The target is a DUF3168 domain-containing protein from Hymenobacter.

Target sequence: MPSVDLVLQKALYGTLSTAGLTFNGNPVSVYANVPPTAGAPYVVLDQISTVPLNGNVACKHWESVFQLTVLTAFEVAGQVSDLPGLDIQGQIMAALDDQYLPLTDGFQMHPIQVSQTRKLSRFTQNSVEVLRYITLKMRVYQEKNRDE

Starting minibinder sequence: GMTPEEFLEEYKEELEEDLEELYEEVGDEVSIEEAKEFVEKFYGFEASDEIAEAFIELYNLYLETQDKELFAANFAIVYVINKEEYEYYHHHH

This is the structural model for those sequences.
């Protein structure tokens, strides 16, 4: 029986990978592990925590927190605009906020709650990276198999 | 709006001079309030704590590199991003 973390990560990754995220009409990749060859823009999926909650006789319950990071990058000679990164964030929100994931292995959930968004700038030798963090709270339960 | 290249063409010399003055005044430690004061001079609008924190990170990069041109280039990029965001929210919300 897979863990709740594995089931959630597969469902999130699958949902985001098929959502058709775009940046100026071009596909945006989603990664759990960012390859060295990855170029901005992209989205990073991170598991943050899973806490068991008080269940009942019929169900086990958890609260899981995941974080998505939208990374965009800019150089002085390139086109600099914050709007496409905001648009990627908006596409993610449309796909996930107040939505259900297609969970497997008897797991079910309440709708996803986007609990926070945050923007951070990071500076490198040749570019400014803008990171937009989206925090997802998910209440997940699994029915105990007692019928039959 | 203004590109980072256009910002630098107009403001790079003043920006670099102000950076040197800031370093003489505060050395290694820039407060949120000092960062806001510096940024708001060029922005023309009130800076958030988030904007000030980004400036502090940029200032720390300057301390490590001693590269005023890198500072100015990165400042110009962040200016364009933040001004675009400001204008968007104040004209359509």
């Amino acid at each position: 029986m897979p863990s709740v973390d594995l089931v959630l990560q597969k469902a999130l990754y699958g949902t985001l990978s098929t959502a058709g995220l775009t940046f100026n009409g071009n596909p945006v990749s989603v990664y759990a592990n960012v390859p060295p060859t990855a170029g901005a823009p992209y989205v990073v999926l991170d598991q943050i925590s899973t806490v068991p909650l008080n269940g009942n006789v019929a169900c086990k319950h958890w609260e899981s927190v995941f974080q998505l990071t939208v990374l965009t990058a800019f150089e002085v000679a390139g086109q600099v605009s914050d709007l496409p990164g905001l648009d990627i964030q908006g596409q993610i929100m449309a796909a996930l906020d107040d939505q259900y994931l297609p969970l497997t292995d008897g797991f079910q959930m309440h709708p996803i709650q986007v609990s926070q968004t945050r923007k951070l700038s990071r500076f490198t030798q040749n570019s400014v990276e803008v990171l937009r963090y989206i925090t997802l709270k998910m209440r997940v339960y699994q029915e105990k198999n007692r019928d039959e | 709006g203004m590109t980072p290249e256009e910002f630098l063409e107009e403001y790079k010399e003043e920006l670099e001079e102000d950076l040197e003055e800031l370093y003489e005044e505060v050395g290694d430690e820039v407060s949120i309030e000092e960062a806001k004061e510096f940024v708001e001079k060029f922005y023309g609008f009130e800076a958030s704590d988030e904007i000030a924190e980004a400036f502090i990170e940029l200032y720390n990069l300057y301390l490590e590199t001693q590269d005023k041109e890198l500072f100015a280039a990165n400042f110009a990029i962040v200016y364009v991003i933040n001004k675009e965001e400001y204008e968007y929210y104040h004209h359509h919300h």

All structures and binding outcomes here are computed predictions, not measurements.

## Round 1: T65I

Introduce T65I and the result is a steep decline in predicted binding. Thr65, in the binder's third helix, has no steady contact with the target, yet the isoleucine variant cannot be placed reliably. The contacts do not explain the loss, and the starting design remains the running best.

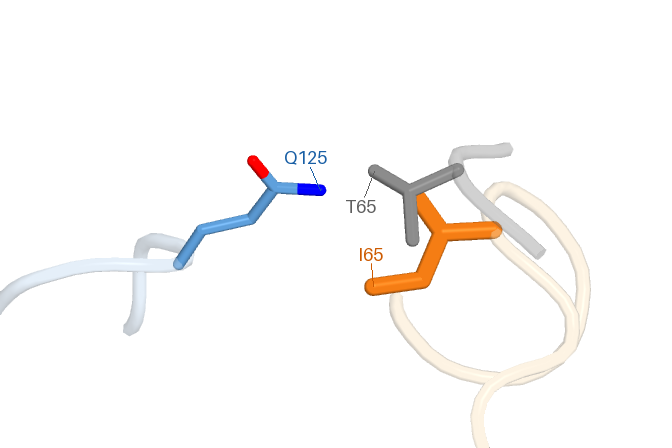
T65I near target Gln125, overlaid on the earlier pose, with the old side chain gray, the new one orange and target residues blue. Each close-up shows one of several predicted models, with close polar atoms joined by dashes; the description keeps to bonds found in a majority of the models.

## Round 2: L61F

L61F, also in helix 3, is predicted to favor binding. Leu61 only grazes the target's Phe123 and Thr124, whereas phenylalanine rests against both. The broader ring probably covers more of this strand surface, outweighing a lost contact between binder Val78 and target Val128. This variant becomes the running best.

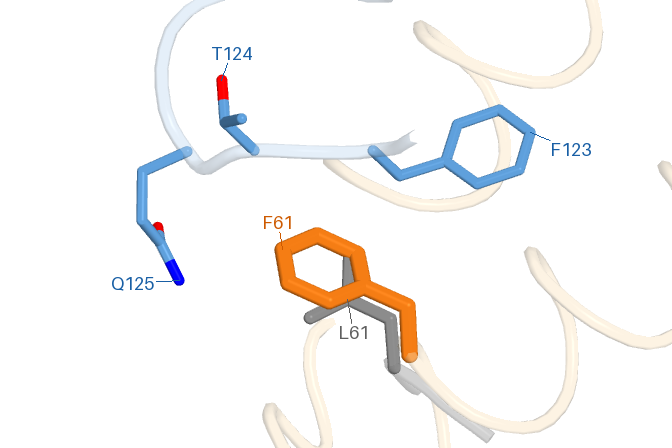
L61F beside target Phe123, Thr124 and Gln125.

## Round 3: E50R

The predicted outcome for E50R, compared with the running best, is a heavy loss. Glu50 in helix 3 lies just within reach of the target's Arg118 and Lys119. Arginine reverses its charge beside these two positive residues, and repulsion may be why no dependable complex emerges.

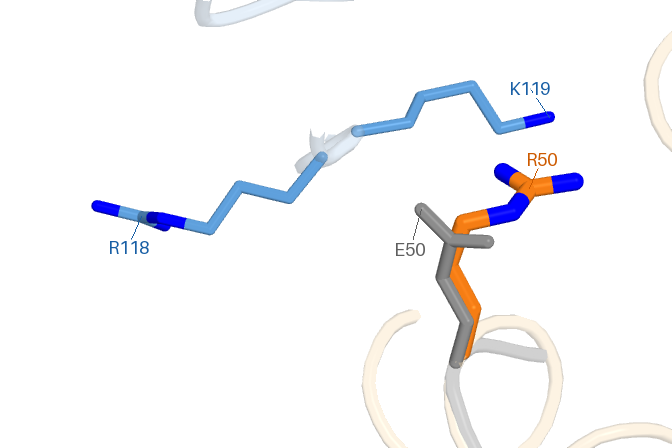
E50R overlaid on the earlier pose, with target Arg118 and Lys119.

## Round 4: E57V

Introducing E57V sharply lowers the binder's predicted affinity. Glu57 in helix 3 leans on target Phe123, a contact that a glutamate's methylene groups can supply despite its charged tip. With valine, the binding mode becomes uncertain. Its short, branched side chain may miss the ring, and it is also less suited to a helix.

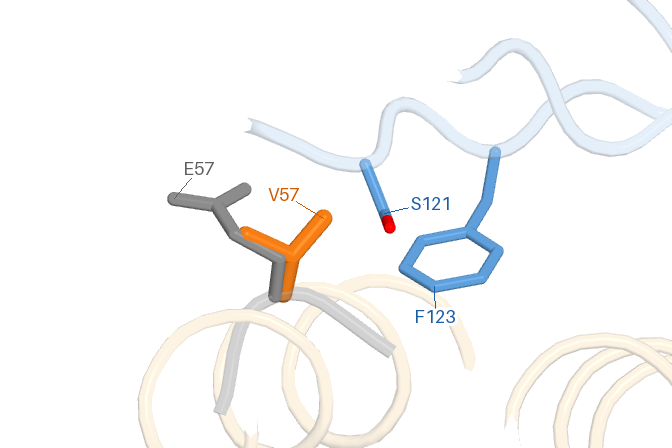
E57V overlaid on the earlier pose, with target Ser121 and Phe123.

## Round 5: I81P

For the I81P variant, predicted affinity falls far below the running best. Ile81, in the binder's fourth helix, nestles against the target's Phe74, Val80 and Asp82. Proline offers less nonpolar reach and lacks the backbone NH that a helix needs. Either could explain why the model finds no convincing arrangement.

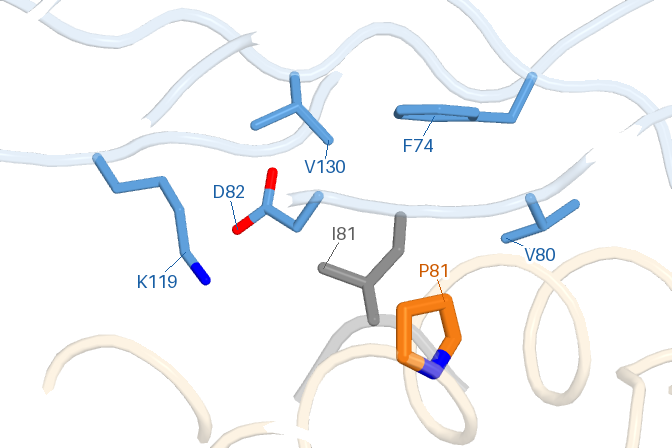
I81P overlaid on the earlier pose, with target residues including Phe74, Val80 and Asp82.

## Round 6: I77Y

The binder bearing I77Y is predicted to stick much worse than the running best. Ile77 in helix 4 fits among the target's Phe74, Glu75, Val76, Val80 and Val128, a largely hydrophobic patch where strands meet a loop. The tyrosine variant has no reliable placement, suggesting that a long ring with a polar tip suits this site poorly.

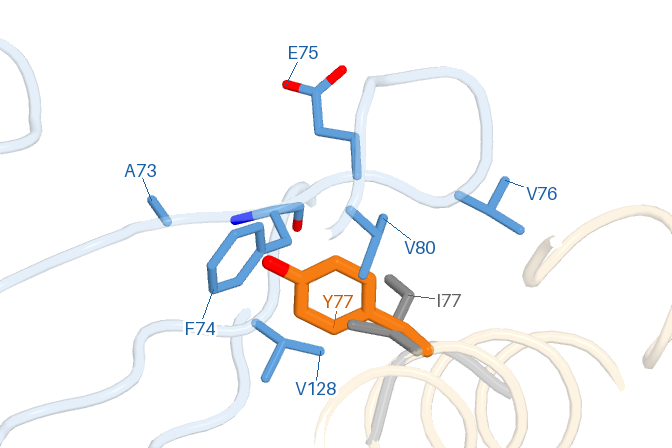
I77Y overlaid on the earlier pose, with target residues including Phe74, Val76, Val80 and Val128.

## Round 7: L58F

Introduce L58F and predicted binding drops steeply. Leu58 in helix 3 already lies against target Phe123, and with phenylalanine the docking becomes doubtful. A ring that helps at position 61 may simply lack room here, where leucine already closes the gap.

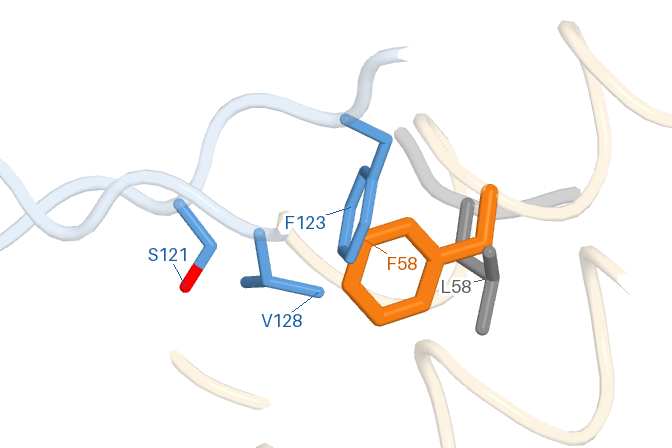
L58F overlaid on the earlier pose, with target Ser121, Phe123 and Val128.

## Round 8: F61V

F61V is predicted to disfavor binding. Where Phe61 covers the target's Phe123 and Thr124, valine only brushes Phe123. As with the original leucine, a smaller aliphatic side chain seems unable to span the distance, so Phe61 stays.

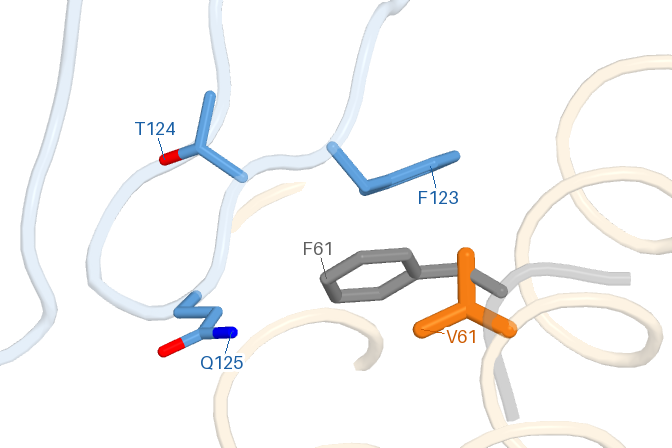
F61V beside target Phe123, Thr124 and Gln125.

## Round 9: I77Q

Against the running best, the computed outcome for I77Q is a large loss. Glutamine brings a polar amide to the site where Ile77 meets target Phe74 and the surrounding valines, and no trustworthy complex results. Burying an amide without hydrogen-bond partners is costly. Taken with tyrosine, this suggests a need for a compact, nonpolar side chain.

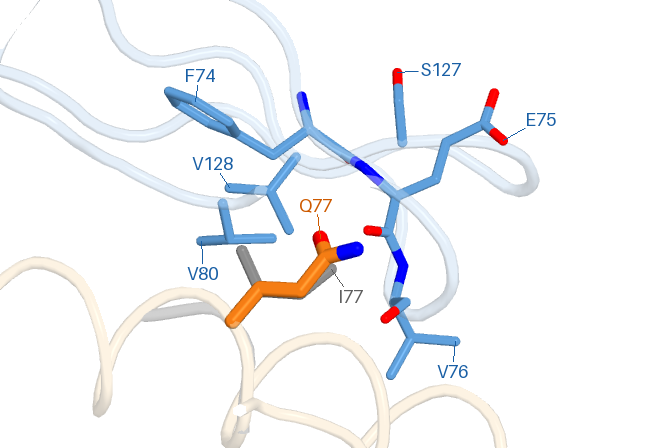
I77Q overlaid on the earlier pose, with target residues including Phe74, Val76, Val80 and Val128.

## Round 10: E50L

Introducing E50L leaves predicted affinity about where it was. Leucine settles against target Lys119, which Glu50 only skims, but gives up the negative charge. The new contact may offset a weak lost attraction, or both may matter little. The position evidently need not be acidic, though the running best keeps Glu50.

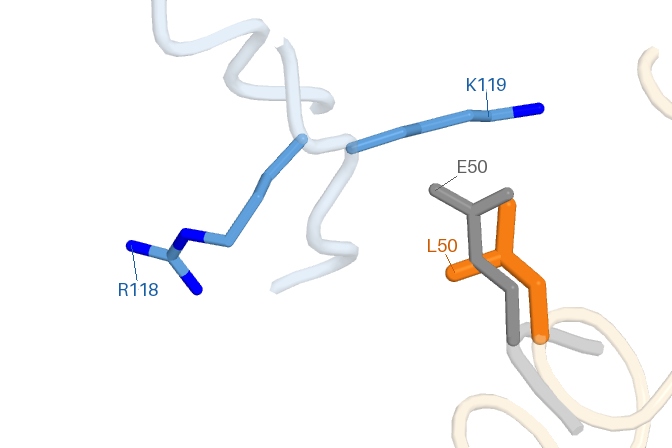
E50L beside target Arg118 and Lys119.

## Round 11: I81W

For the I81W variant, computed affinity falls sharply. Tryptophan is hydrophobic, but its double ring is probably too large for the space Ile81 fills by target Phe74, Val80 and Asp82. As with proline, the binder's position becomes uncertain, pointing to a need for both moderate size and a regular helix.

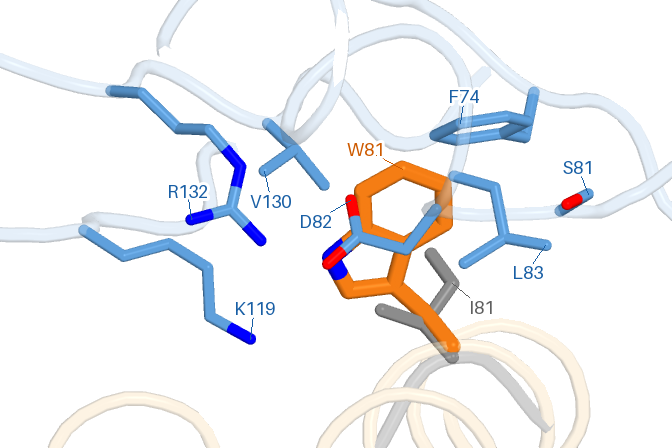
I81W overlaid on the earlier pose, with target residues including Phe74, Asp82, Lys119 and Arg132.

## Round 12: L58W

The binder bearing L58W is expected to hold the target far more weakly than the running best. Leu58's contact with target Phe123 gives way to a complex the model cannot resolve. Both aromatic replacements fare badly here, which strengthens the inference that space is tight.

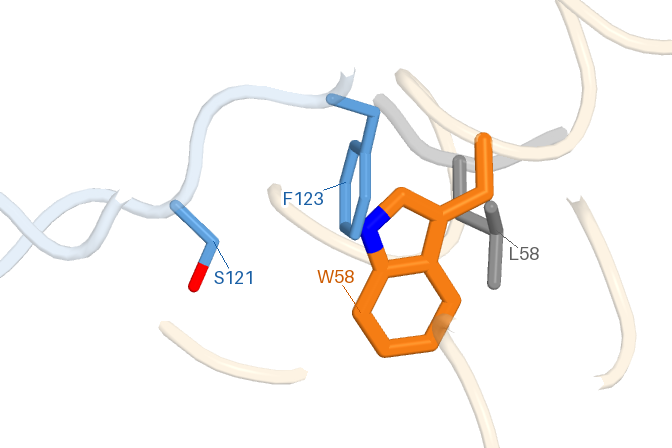
L58W overlaid on the earlier pose, with target Ser121 and Phe123.

## Round 13: E50K

Introduce E50K and predicted binding declines severely. Like arginine, lysine puts a positive charge near the target's Arg118 and Lys119 and leaves no well-defined complex. Since neutral leucine is tolerated, the likely cause is the added positive charge more than the loss of Glu50's light contacts.

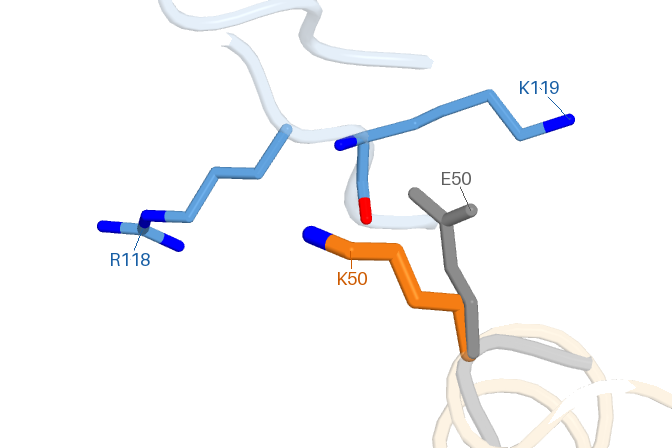
E50K overlaid on the earlier pose, with target Arg118 and Lys119.

## Round 14: F61Y

F61Y is predicted to strongly disfavor binding. Tyrosine adds just a hydroxyl to the ring that lies on target Phe123 and Thr124, yet the docking is no longer credible. The hydroxyl may crowd the site or be buried without a partner. Position 61 appears to reward reach only with a wholly nonpolar ring.

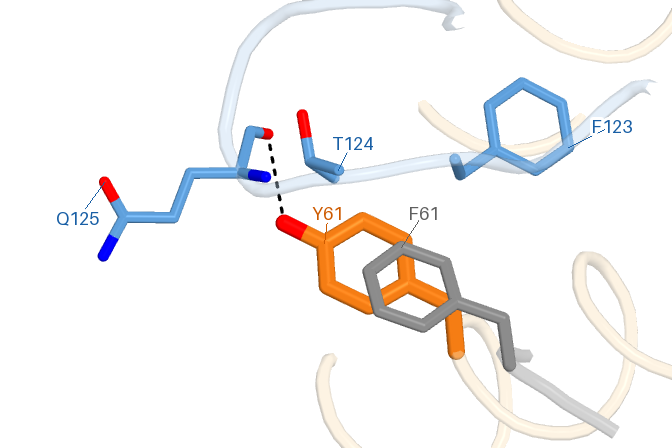
F61Y beside target Phe123, Thr124 and Gln125.

## Round 15: E57W

The modelled outcome for E57W, relative to the running best, is a major loss. Tryptophan could in principle stack on target Phe123, which Glu57 contacts, but no stable placement appears. With both smaller and larger hydrophobic residues faring poorly, glutamate's slender shape or its charge may be what matters.

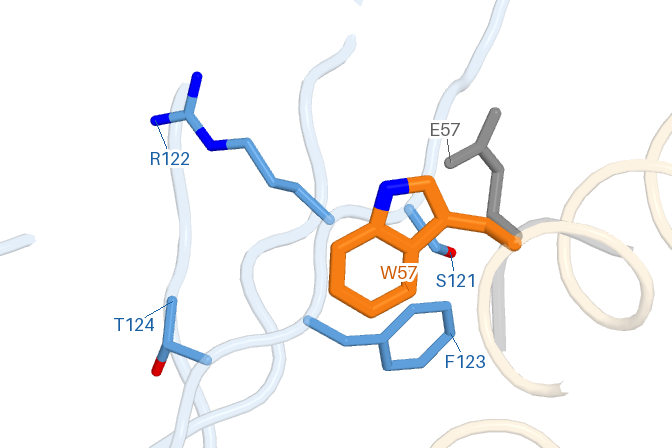
E57W overlaid on the earlier pose, with target Ser121, Arg122, Phe123 and Thr124.

## Round 16: E5W

Introducing E5W greatly lowers predicted affinity. Glu5, in the binder's first helix, makes only glancing contact with Val76 and Ala77 in a target loop. With tryptophan the model cannot settle on a binding mode. Bulk at this edge might interfere, but such faint contacts do not establish a cause.

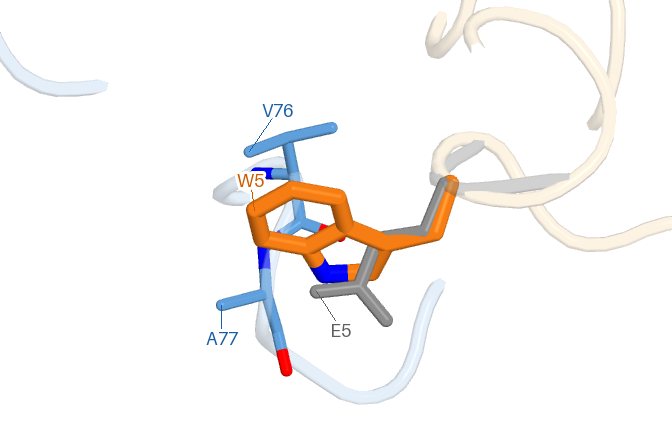
E5W overlaid on the earlier pose, with target Val76 and Ala77.

## Round 17: E84D

For the E84D variant, predicted affinity falls steeply. Glu84 in helix 4 hydrogen-bonds to target Ser81 and the backbone of Asp82, while lying against Ser81 and Leu83. Aspartate keeps the charge but is one methylene shorter, and its complex is poorly defined. The carboxylate probably needs glutamate's full length to reach its partners.

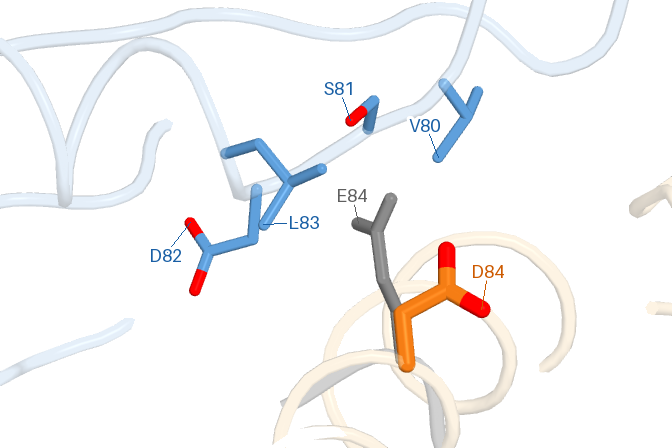
E84D overlaid on the earlier pose, with target Val80, Ser81, Asp82 and Leu83.

## Round 18: N74Q

The binder bearing N74Q is predicted to stick better than the running best. Asn74 in helix 4 sits against the target's Phe123 and Val128. Glutamine keeps both contacts and adds a hydrogen bond to the backbone of Thr124, apparently because the extra methylene brings its amide within range. The mutation is carried forward.

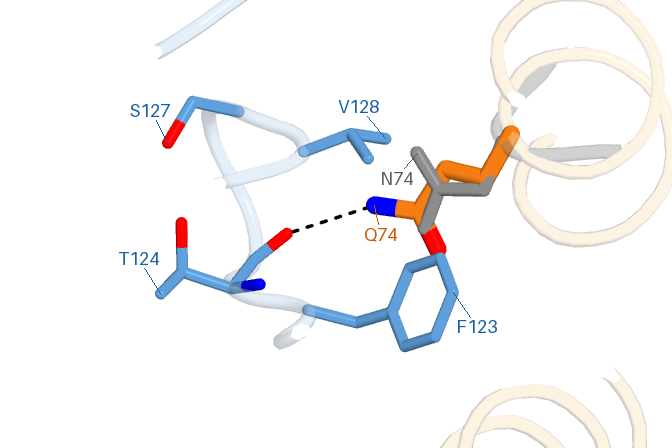
N74Q beside target Phe123, Thr124, Ser127 and Val128.

## The resulting design

The best design overall is L61F/N74Q, with a confidently modelled interface and predicted binding far better than that of the starting design.

Final sequence: GMTPEEFLEEYKEELEEDLEELYEEVGDEVSIEEAKEFVEKFYGFEASDEIAEAFIELYNFYLETQDKELFAAQFAIVYVINKEEYEYYHHHH

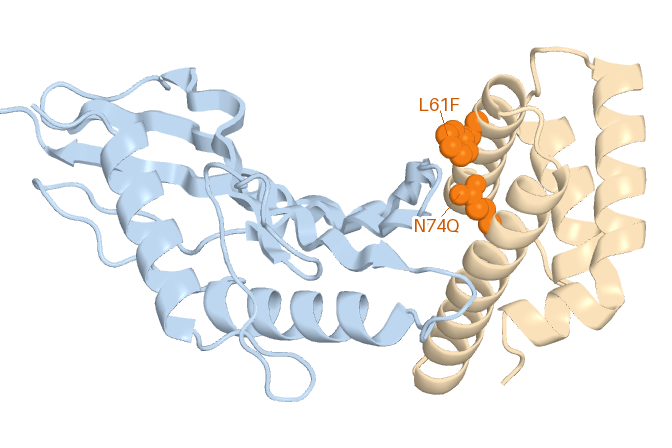
The final complex, with the target pale blue, the binder pale orange and the L61F/N74Q side chains as orange spheres.

## What the target wants

The predictions favor a binder that surrounds target Phe123 with closely fitted side chains: a slender glutamate at 57, leucine at 58, phenylalanine at 61 and a glutamine at 74 long enough to bond to the backbone of target Thr124. At the neighboring patch around target Phe74 and Val80, they favor compact, nonpolar isoleucines at 77 and 81.

Polar contacts complete the modelled interface. Binder Glu84 reaches target Ser81 and the Asp82 backbone. Binder Asn82 hydrogen-bonds to target Lys119, and binder Glu85 forms salt bridges with Lys119 and Arg132 despite lying near Asp82, although neither of these two binder positions is tested by mutation.

The predictions argue against positive charge at binder position 50, aromatic bulk at 5, 57, 58, 77 or 81, polar groups at 61 or 77, shortened side chains at 57, 61 or 84, proline at 81 and, for unclear reasons, isoleucine at 65. Both predicted gains come from modestly extending a side chain that already faces target Phe123 while keeping its chemical character.